# Side-chain edits in a minibinder against an Aphanomyces PH domain-containing protein

Target, a PH domain-containing protein from Aphanomyces: MHDSADSVKQGVLFKRGEGGFLKRKTWKRRYFQLCDAELRYYDTLNGVEKGKVLLSTDDFVEIMPKDCPKTGDSASTQWRLALHTPTRRFLLSASTEFDMYRWAEAIARAVETSPRKPSMHTTSPPSRMRATM

Starting minibinder, 75 residues: MSEEARRKVERAIPKVREILKPRDIIVLGISPYKVRVPDRGAQYFLLSHVRMKDPKSGEMIIANIYFNVEDVLAL

Predicted structure:
């Protein structure tokens, strides 16, 4: 049996898109992969990498955040997570309640065991995403 | 993990085992993790990695069962 030891968890989540000046934010379907305390996401399975989050020990996961935007008619669900980093807050929607808990647990463990510490002078690549805290 | 959180986790684990044992759920491991919950702040959960009979198919499966530590301690 092939073990997925290269990634801790992977699958589809809806992510609240990052807006710009006057740009509308929407829920975007992304394929996520969590490996080595890095959460990468792609437009599709085997598609283009759209972003990467380098998890550190000061990041945290919030389940069912109260200030999430309304879902409206999107395919995203009510099963929401917020991943908080010093520079950005990622709003995510899982397909089911169980999947929400599974993602929350996987990310929380990656944060806890991450070799990265927050610092005043980060040496991480500039691809670190900005977020409000 | 704070000392208080550690003590709560340690008290919650045997209660999770008490919940699962009568249901014939075989515990392979129990481990804690921390998330934030609105209006409650930081909360510890227990991931119970188990072998159990799938209620839908009747086959033995490996599964994850999640417990909020504070909810378990309130039982």
């Amino acid at each position: 049996m092939h073990d997925s030891a290269d990634s801790v968890k992977q699958g589809v989540l809806f992510k609240r898109g990052e807006g710009g000046f006057l740009k509308r934010k929407t829920w975007k379907r992304r394929y996520f992969q969590l490996c080595d305390a890095e959460l990468r996401y792609y437009d599709t399975l085997n598609g283009v990498e759209k972003g990467k989050v380098l998890l550190s020990t000061d990041d945290f996961v919030e389940i069912m955040p109260k200030d999430c935007p309304k879902t409206g008619d999107s395919a995203s669900t009510q099963w929401r997570l917020a991943l908080h980093t010093p520079t950005r807050r990622f709003l995510l929607s899982a397909s089911t309640e169980f999947d929400m808990y599974r993602w929350a647990e996987a990310i929380a463990r990656a944060v806890e065991t991450s070799p990265r510490k927050p610092s005043m002078h980060t040496t991480s690549p500039p691809s670190r995403m900005r977020a409000t805290m | 993990m704070s000392e208080e959180a550690r003590r709560k986790v340690e008290r919650a684990i045997p209660k999770v085992r008490e919940i699962l044992k009568p249901r014939d759920i075989i515990v392979l491991g129990i481990s804690p993790y921390k998330v934030r919950v609105p209006d409650r702040g930081a909360q510890y959960f227990l991931l119970s990695h188990v072998r159990m009979k799938d209620p839908k198919s009747g086959e033995m499966i490996i599964a994850n069962i999640y417990f909020n530590v504070e909810d378990v301690l309130a039982l």

The site combines a target strand (Phe60 to Ile63), the loop that follows it (Met64 to Lys66) and a helical face running from Phe98 to Arg109. In the starting design, the binder's first strand pairs with the target strand through backbone hydrogen bonds, and the adjoining binder loop meets the target loop. Side chains from the binder's first, second and third strands lie against the helix.

All structures and binding outcomes described here come from computational prediction, and none has been measured experimentally. Each variant is made from the best design so far, called the parent, and is compared with it.

## Arg36Asn

Arg36, in the binder's first strand, becomes asparagine. The arginine lies against target Phe60 and Glu62, and its backbone hydrogen-bonds to those of Val61 and Ile63. The variant is inferior by the score and is not kept. It cannot be placed reliably on the target, so its contacts are unknown. A short polar side chain may cover Phe60 poorly, and asparagine is generally a weak strand former.

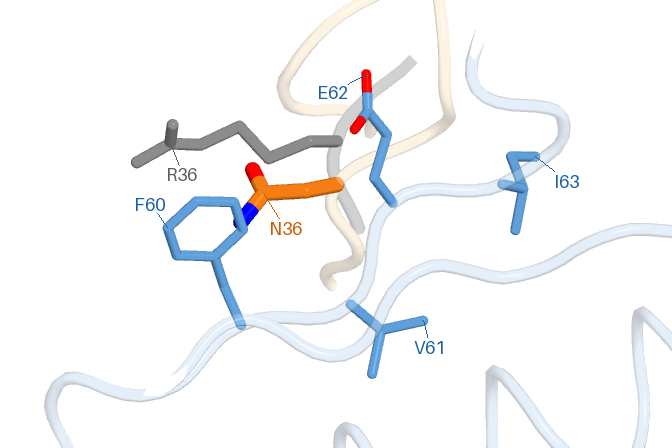
Arg36Asn laid onto the parent's pose, with the old side chain in gray, the new one in orange and target Phe60, Val61, Glu62 and Ile63 in blue. These views use one predicted model apiece and draw its polar contacts as dashes; the text goes by what most predictions agree on, which may be fewer bonds.

## Val35Ile

Isoleucine replaces binder Val35, a first-strand residue resting on target Val61 and Ile63. Binding is predicted to be weaker, and valine stays. No dependable binding geometry emerges. Both residues are hydrophobic and β-branched, which suggests that the difficulty is finding room for the extra carbon.

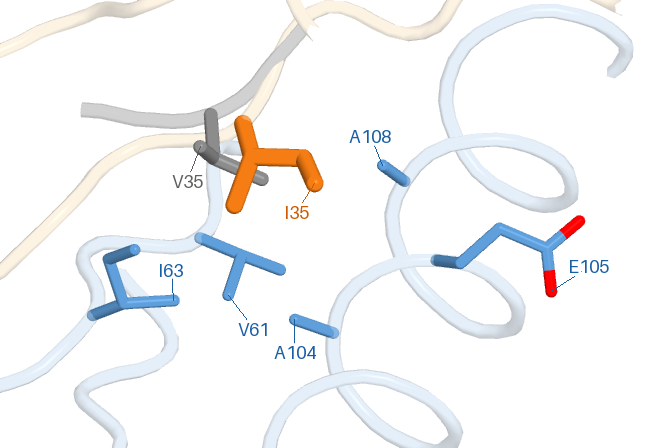
Val35Ile superimposed on the parent's pose, with target Val61, Ile63 and Ala104.

## Arg36Thr

This variant puts threonine in place of binder Arg36, whose side chain covers target Phe60 and Glu62. The edit is computed to be unfavorable and is dropped. The binder's placement is uncertain. Threonine suits strands well, so limited reach is a more plausible shared explanation for threonine and asparagine than strand preference.

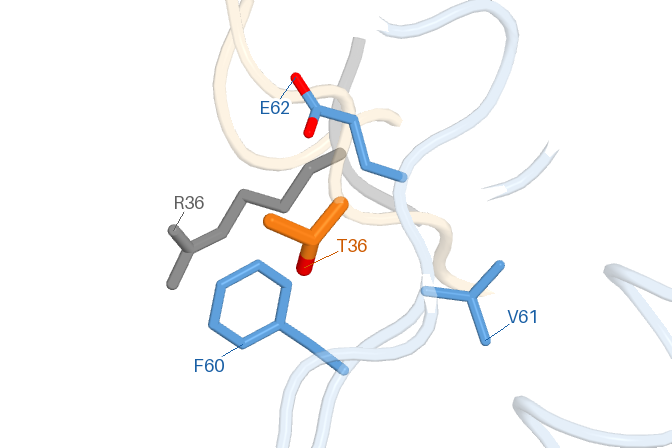
Arg36Thr overlaid on the parent's pose beside target Phe60, Val61 and Glu62.

## Tyr33Phe

Binder Tyr33, which sits in the first strand against Glu105 of the target helix, loses its hydroxyl to become phenylalanine. The variant is predicted to bind far more tightly and becomes the parent. The binder shifts, and the ring now meets target Ala108 as well as Glu105. The alanine methyl and the glutamate's methylene groups offer a nonpolar surface, where a ring can probably settle more closely without a hydroxyl that needs water or a hydrogen-bond partner.

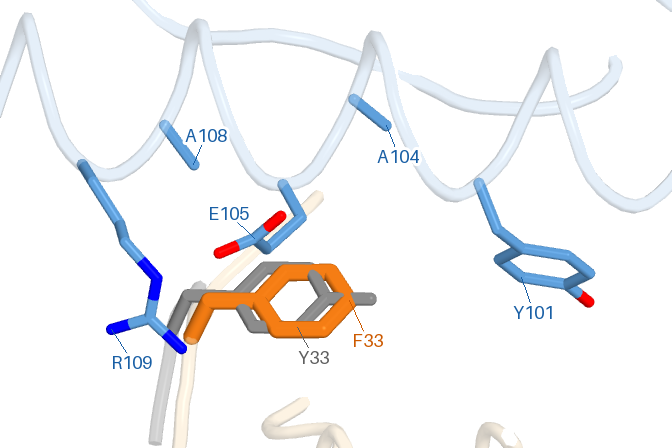
Tyr33Phe with target Ala104, Glu105, Ala108 and Arg109.

## Phe33Trp

The binder's new Phe33, in contact with target Glu105 and Ala108, is enlarged to tryptophan. By the score this variant is far inferior, so phenylalanine is retained. The prediction yields no trustworthy arrangement of the complex. The indole is probably too bulky to lie against the helix while the neighboring strands stay paired.

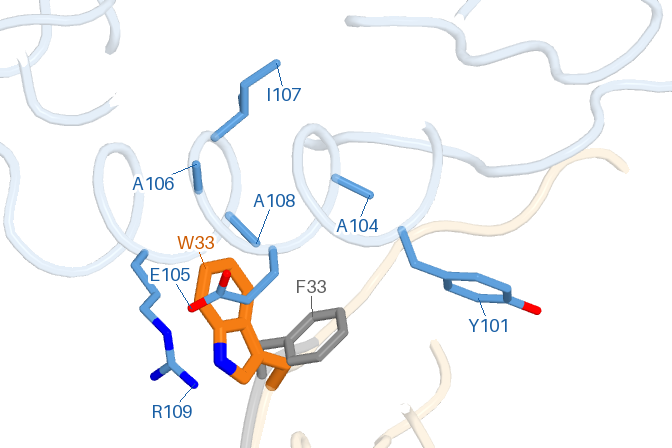
Phe33Trp laid onto the parent's pose, near target Tyr101, Ala104, Glu105 and Ala108.

## Ala63Thr

Threonine replaces Ala63 of the binder's third strand, a residue with no consistent target contact. Predicted binding is essentially unchanged, and the edit is not carried forward. The threonine only grazes target Phe98, while a shift of the binder brings its Tyr66 against the same ring. These added contacts apparently offer little net benefit.

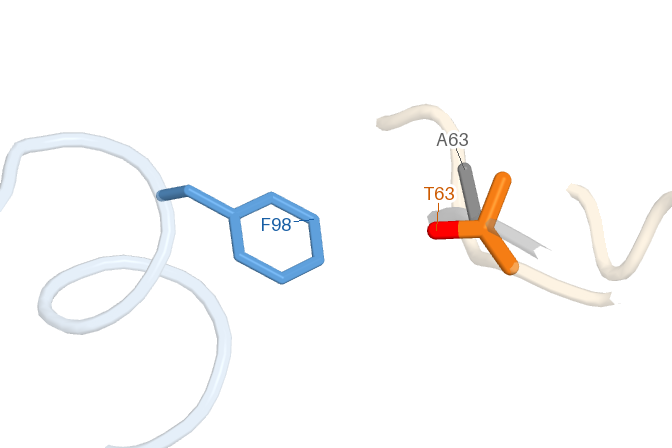
Binder edit Ala63Thr beside target Phe98.

## Phe45Tyr

Phe45, in the binder's second strand, touches target Ile63 and Tyr101 and here gains a hydroxyl. The edit is expected to help, and it joins Tyr33Phe in the parent. The binder moves, but Tyr45 keeps the same partners, so the contacts do not explain the gain. One possibility is that the ring's tip remains exposed to water, where a hydroxyl is easily accommodated.

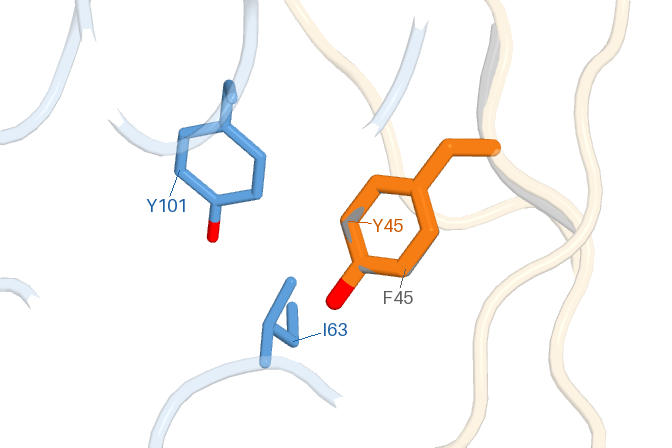
Phe45Tyr with target Ile63 and Tyr101.

## Pro38Arg

Arginine is substituted for Pro38, a binder loop residue nestled against target Glu62, Met64, Pro65 and Lys66. The computed effect is strongly unfavorable, and proline stays. Of those partners the arginine keeps only Lys66, and it brings its positive charge close to target Arg89. The salt bridge from binder Asp39 to target Lys66 also disappears. Charge repulsion and the loss of proline's compact, rigid fit probably both contribute.

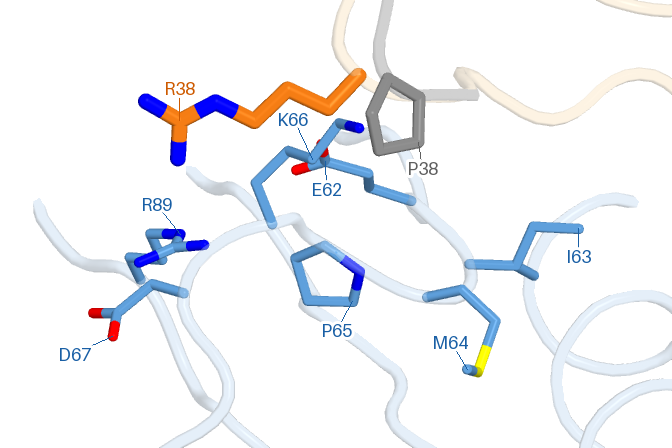
Pro38Arg with target Glu62, Met64, Pro65, Lys66 and Arg89.

## Val35Ala

Binder Val35, lying on target Val61 and Ile63, is trimmed to alanine. This variant is predicted to bind much more weakly and is set aside. In the shifted complex, Ala35 reaches only target Ile63, and binder Val37 loses its own contact with that residue. Taken with the isoleucine result, this suggests a closely sized hydrophobic space that alanine underfills and isoleucine crowds.

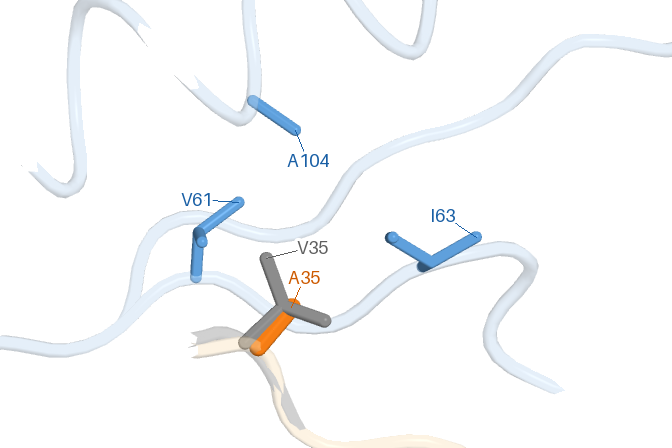
Val35Ala next to target Val61, Ile63 and Ala104.

## Tyr66Met

In the binder's third strand, methionine replaces Tyr66, which leans on target Tyr101 and Arg102. The result is inferior by the score, and the parent stands. Met66 retains only Tyr101, and the binder repositions. Its Met1 and Ser31 gain hydrogen bonds to target Glu112 and Glu105, respectively, but its Pro38 leaves target Met64 and its Tyr45 leaves target Ile63 and Tyr101. The rigid ring at position 66 may therefore hold an orientation that supports packing elsewhere.

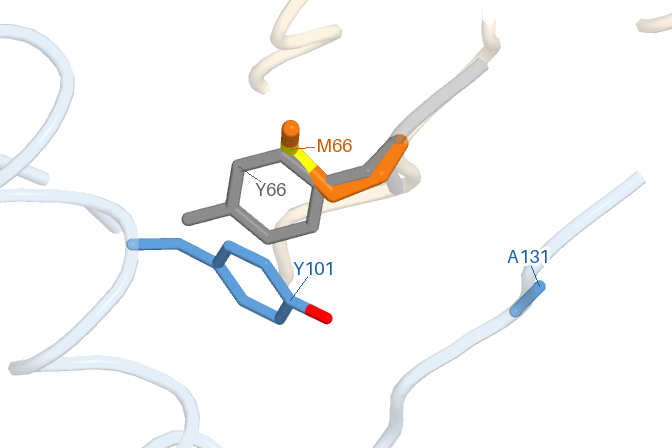
Tyr66Met with the parent binder laid onto the new pose, showing target Tyr101 and Ala131.

## Arg36His

Histidine takes the place of binder Arg36 over target Phe60 and Glu62. The variant is about level with the parent by the score, and arginine is kept. His36 preserves both side-chain contacts and the backbone pairing, although binder Tyr66 loses touch with target Arg102. A flat imidazole seems able to cover this surface about as well as arginine does.

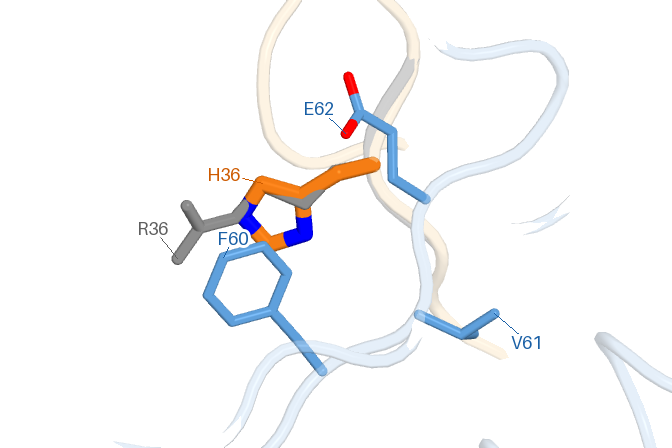
Arg36His with target Phe60, Val61 and Glu62.

## Leu47Ser

Leu47, a second-strand binder residue resting against target Glu105, becomes serine. Tighter binding is predicted, and the edit is added to the parent alongside Tyr33Phe and Phe45Tyr. Ser47 hydrogen-bonds to Glu105, and binder Tyr66 now does so too. The likely benefit is that the carboxylate gains polar partners where leucine offered only hydrocarbon, offsetting the water it gives up on binding.

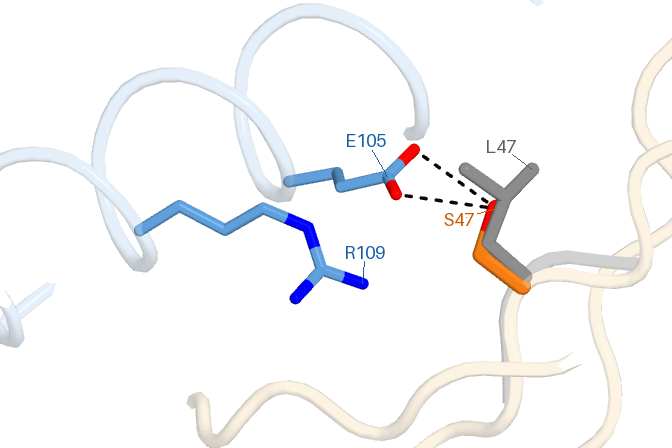
Leu47Ser near target Glu105 and Arg109.

## Tyr45Lys

Lysine replaces binder Tyr45, whose ring contacts target Ile63 and Tyr101. The edit is expected to hurt and is not adopted. Lys45 reaches the same residues, so the contacts alone do not account for the decline. A flexible, charged chain probably covers this largely nonpolar patch less effectively than an aromatic ring.

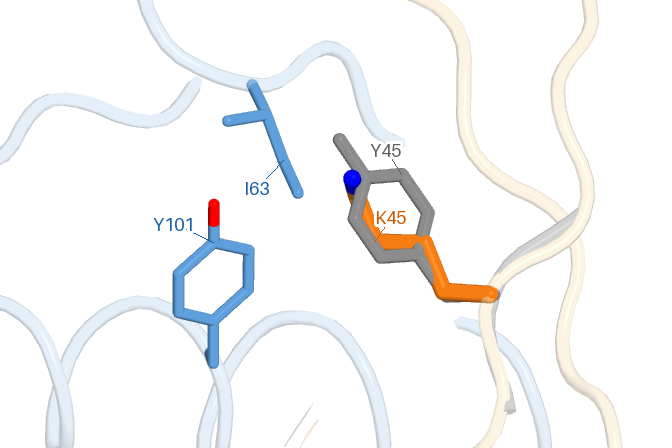
Tyr45Lys beside target Ile63 and Tyr101.

## Arg36Lys

Binder Arg36, still lying across target Phe60 and Glu62, is exchanged for lysine. The computed effect is about neutral, leaving the parent as it is. Lys36 maintains those contacts and the backbone hydrogen bonds to target Val61 and Ile63. Its long chain appears to be an adequate substitute, implying that the guanidinium group is dispensable.

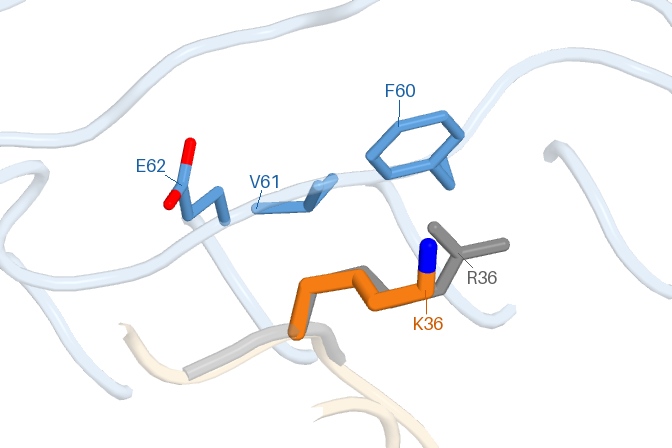
Arg36Lys alongside target Phe60, Val61 and Glu62.

## Arg36His with Ser47 present

Histidine again replaces binder Arg36 at target Phe60 and Glu62, this time in the parent carrying Leu47Ser. Predicted binding remains about the same, and the edit is not retained. The local packing and strand pairing persist, while binder Phe33 loses a contact that the parent makes with target Ala104. Histidine is thus tolerated with either leucine or serine at binder position 47.

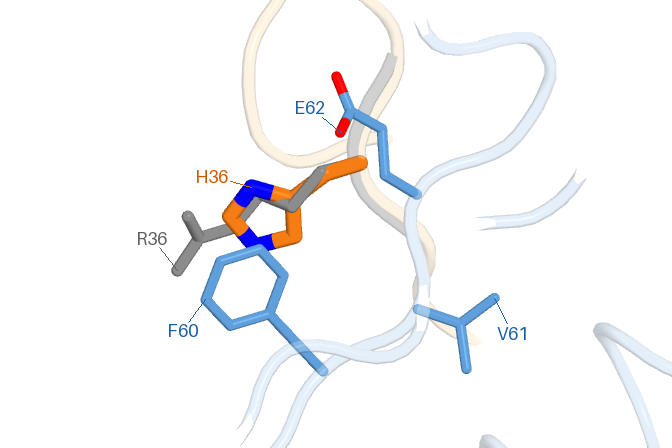
Arg36His shown against target Phe60, Val61 and Glu62.

## Phe33Leu

Binder Phe33, which in this parent spans target Ala104, Glu105 and Ala108, becomes leucine. The variant is predicted to bind more weakly, so phenylalanine remains. Leu33 touches only Glu105, and binder Asn64 and Tyr66 both lose contact with target Phe98. Hydrophobicity alone seems insufficient here, since leucine lacks the length and flat face that let a phenyl ring reach the alanines.

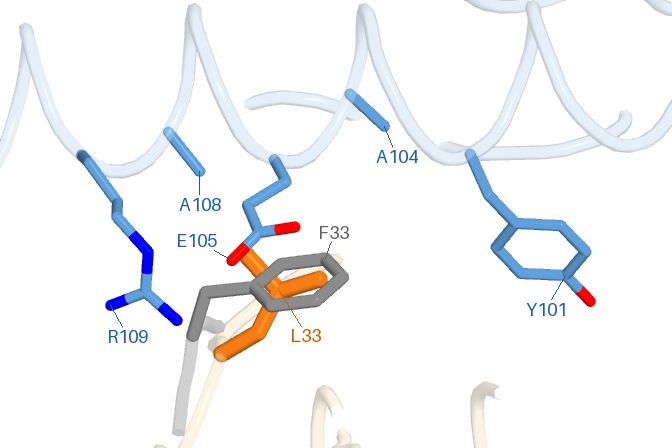
Phe33Leu with target Tyr101, Ala104, Glu105 and Ala108.

## Arg36Tyr

Tyrosine is introduced in place of binder Arg36, the partner of target Phe60 and Glu62. The score shows no appreciable difference, and the parent keeps arginine. Tyr36 makes the same contacts and backbone hydrogen bonds, so a positive charge appears unnecessary. Long or ring-bearing side chains may simply cover the surface better than asparagine or threonine. However, those two were tested only in the starting design, which may be more sensitive to edits.

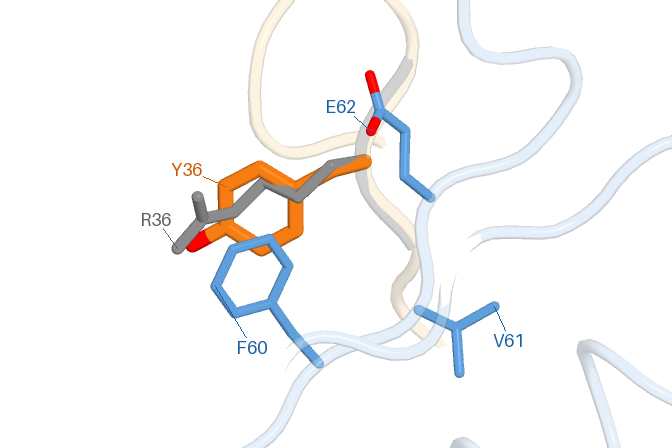
Arg36Tyr next to target Phe60, Val61 and Glu62.

## Tyr33Phe, Phe45Tyr and Leu47Ser combined

The best design overall carries Tyr33Phe, Phe45Tyr and Leu47Ser. It is far superior to the starting design by the score, and its interface is predicted with confidence.

Final sequence: MSEEARRKVERAIPKVREILKPRDIIVLGISPFKVRVPDRGAQYYLSSHVRMKDPKSGEMIIANIYFNVEDVLAL

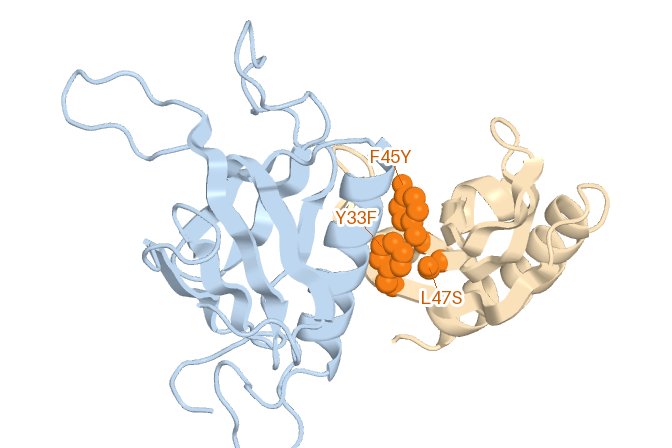
The whole final complex, with the target in pale blue, the binder in pale orange and the side chains changed by Tyr33Phe, Phe45Tyr and Leu47Ser as orange spheres.

The predictions favor a binder strand that pairs with the backbone of target Val61 and Ile63 through position 36. The side chain there can vary, with arginine, lysine, histidine and tyrosine performing alike, although the shorter asparagine and threonine are unfavorable in the starting design. Size matters more at binder position 35, where valine is preferred to both alanine and isoleucine. In the binder's loop, Pro38 fits against the target loop while Asp39 pairs with target Lys66. Arginine at position 38, close to target Arg89, is best avoided.

Along the target helix, the predictions favor aromatic packing together with polar partners for charged residues. Binder position 33 does best with phenylalanine over target Ala104, Glu105 and Ala108, and less well with an added hydroxyl, a larger ring or leucine. Tyrosine is preferred to phenylalanine or lysine at binder position 45, against target Ile63 and Tyr101, and to methionine at position 66, against target Phe98, Tyr101 and Arg102. Binder Ser31 and the Pro32 backbone hydrogen-bond to target Arg109, though neither position was varied. At binder position 47, a small hydroxyl side chain is favored over leucine, joining Tyr66 in hydrogen bonding to target Glu105.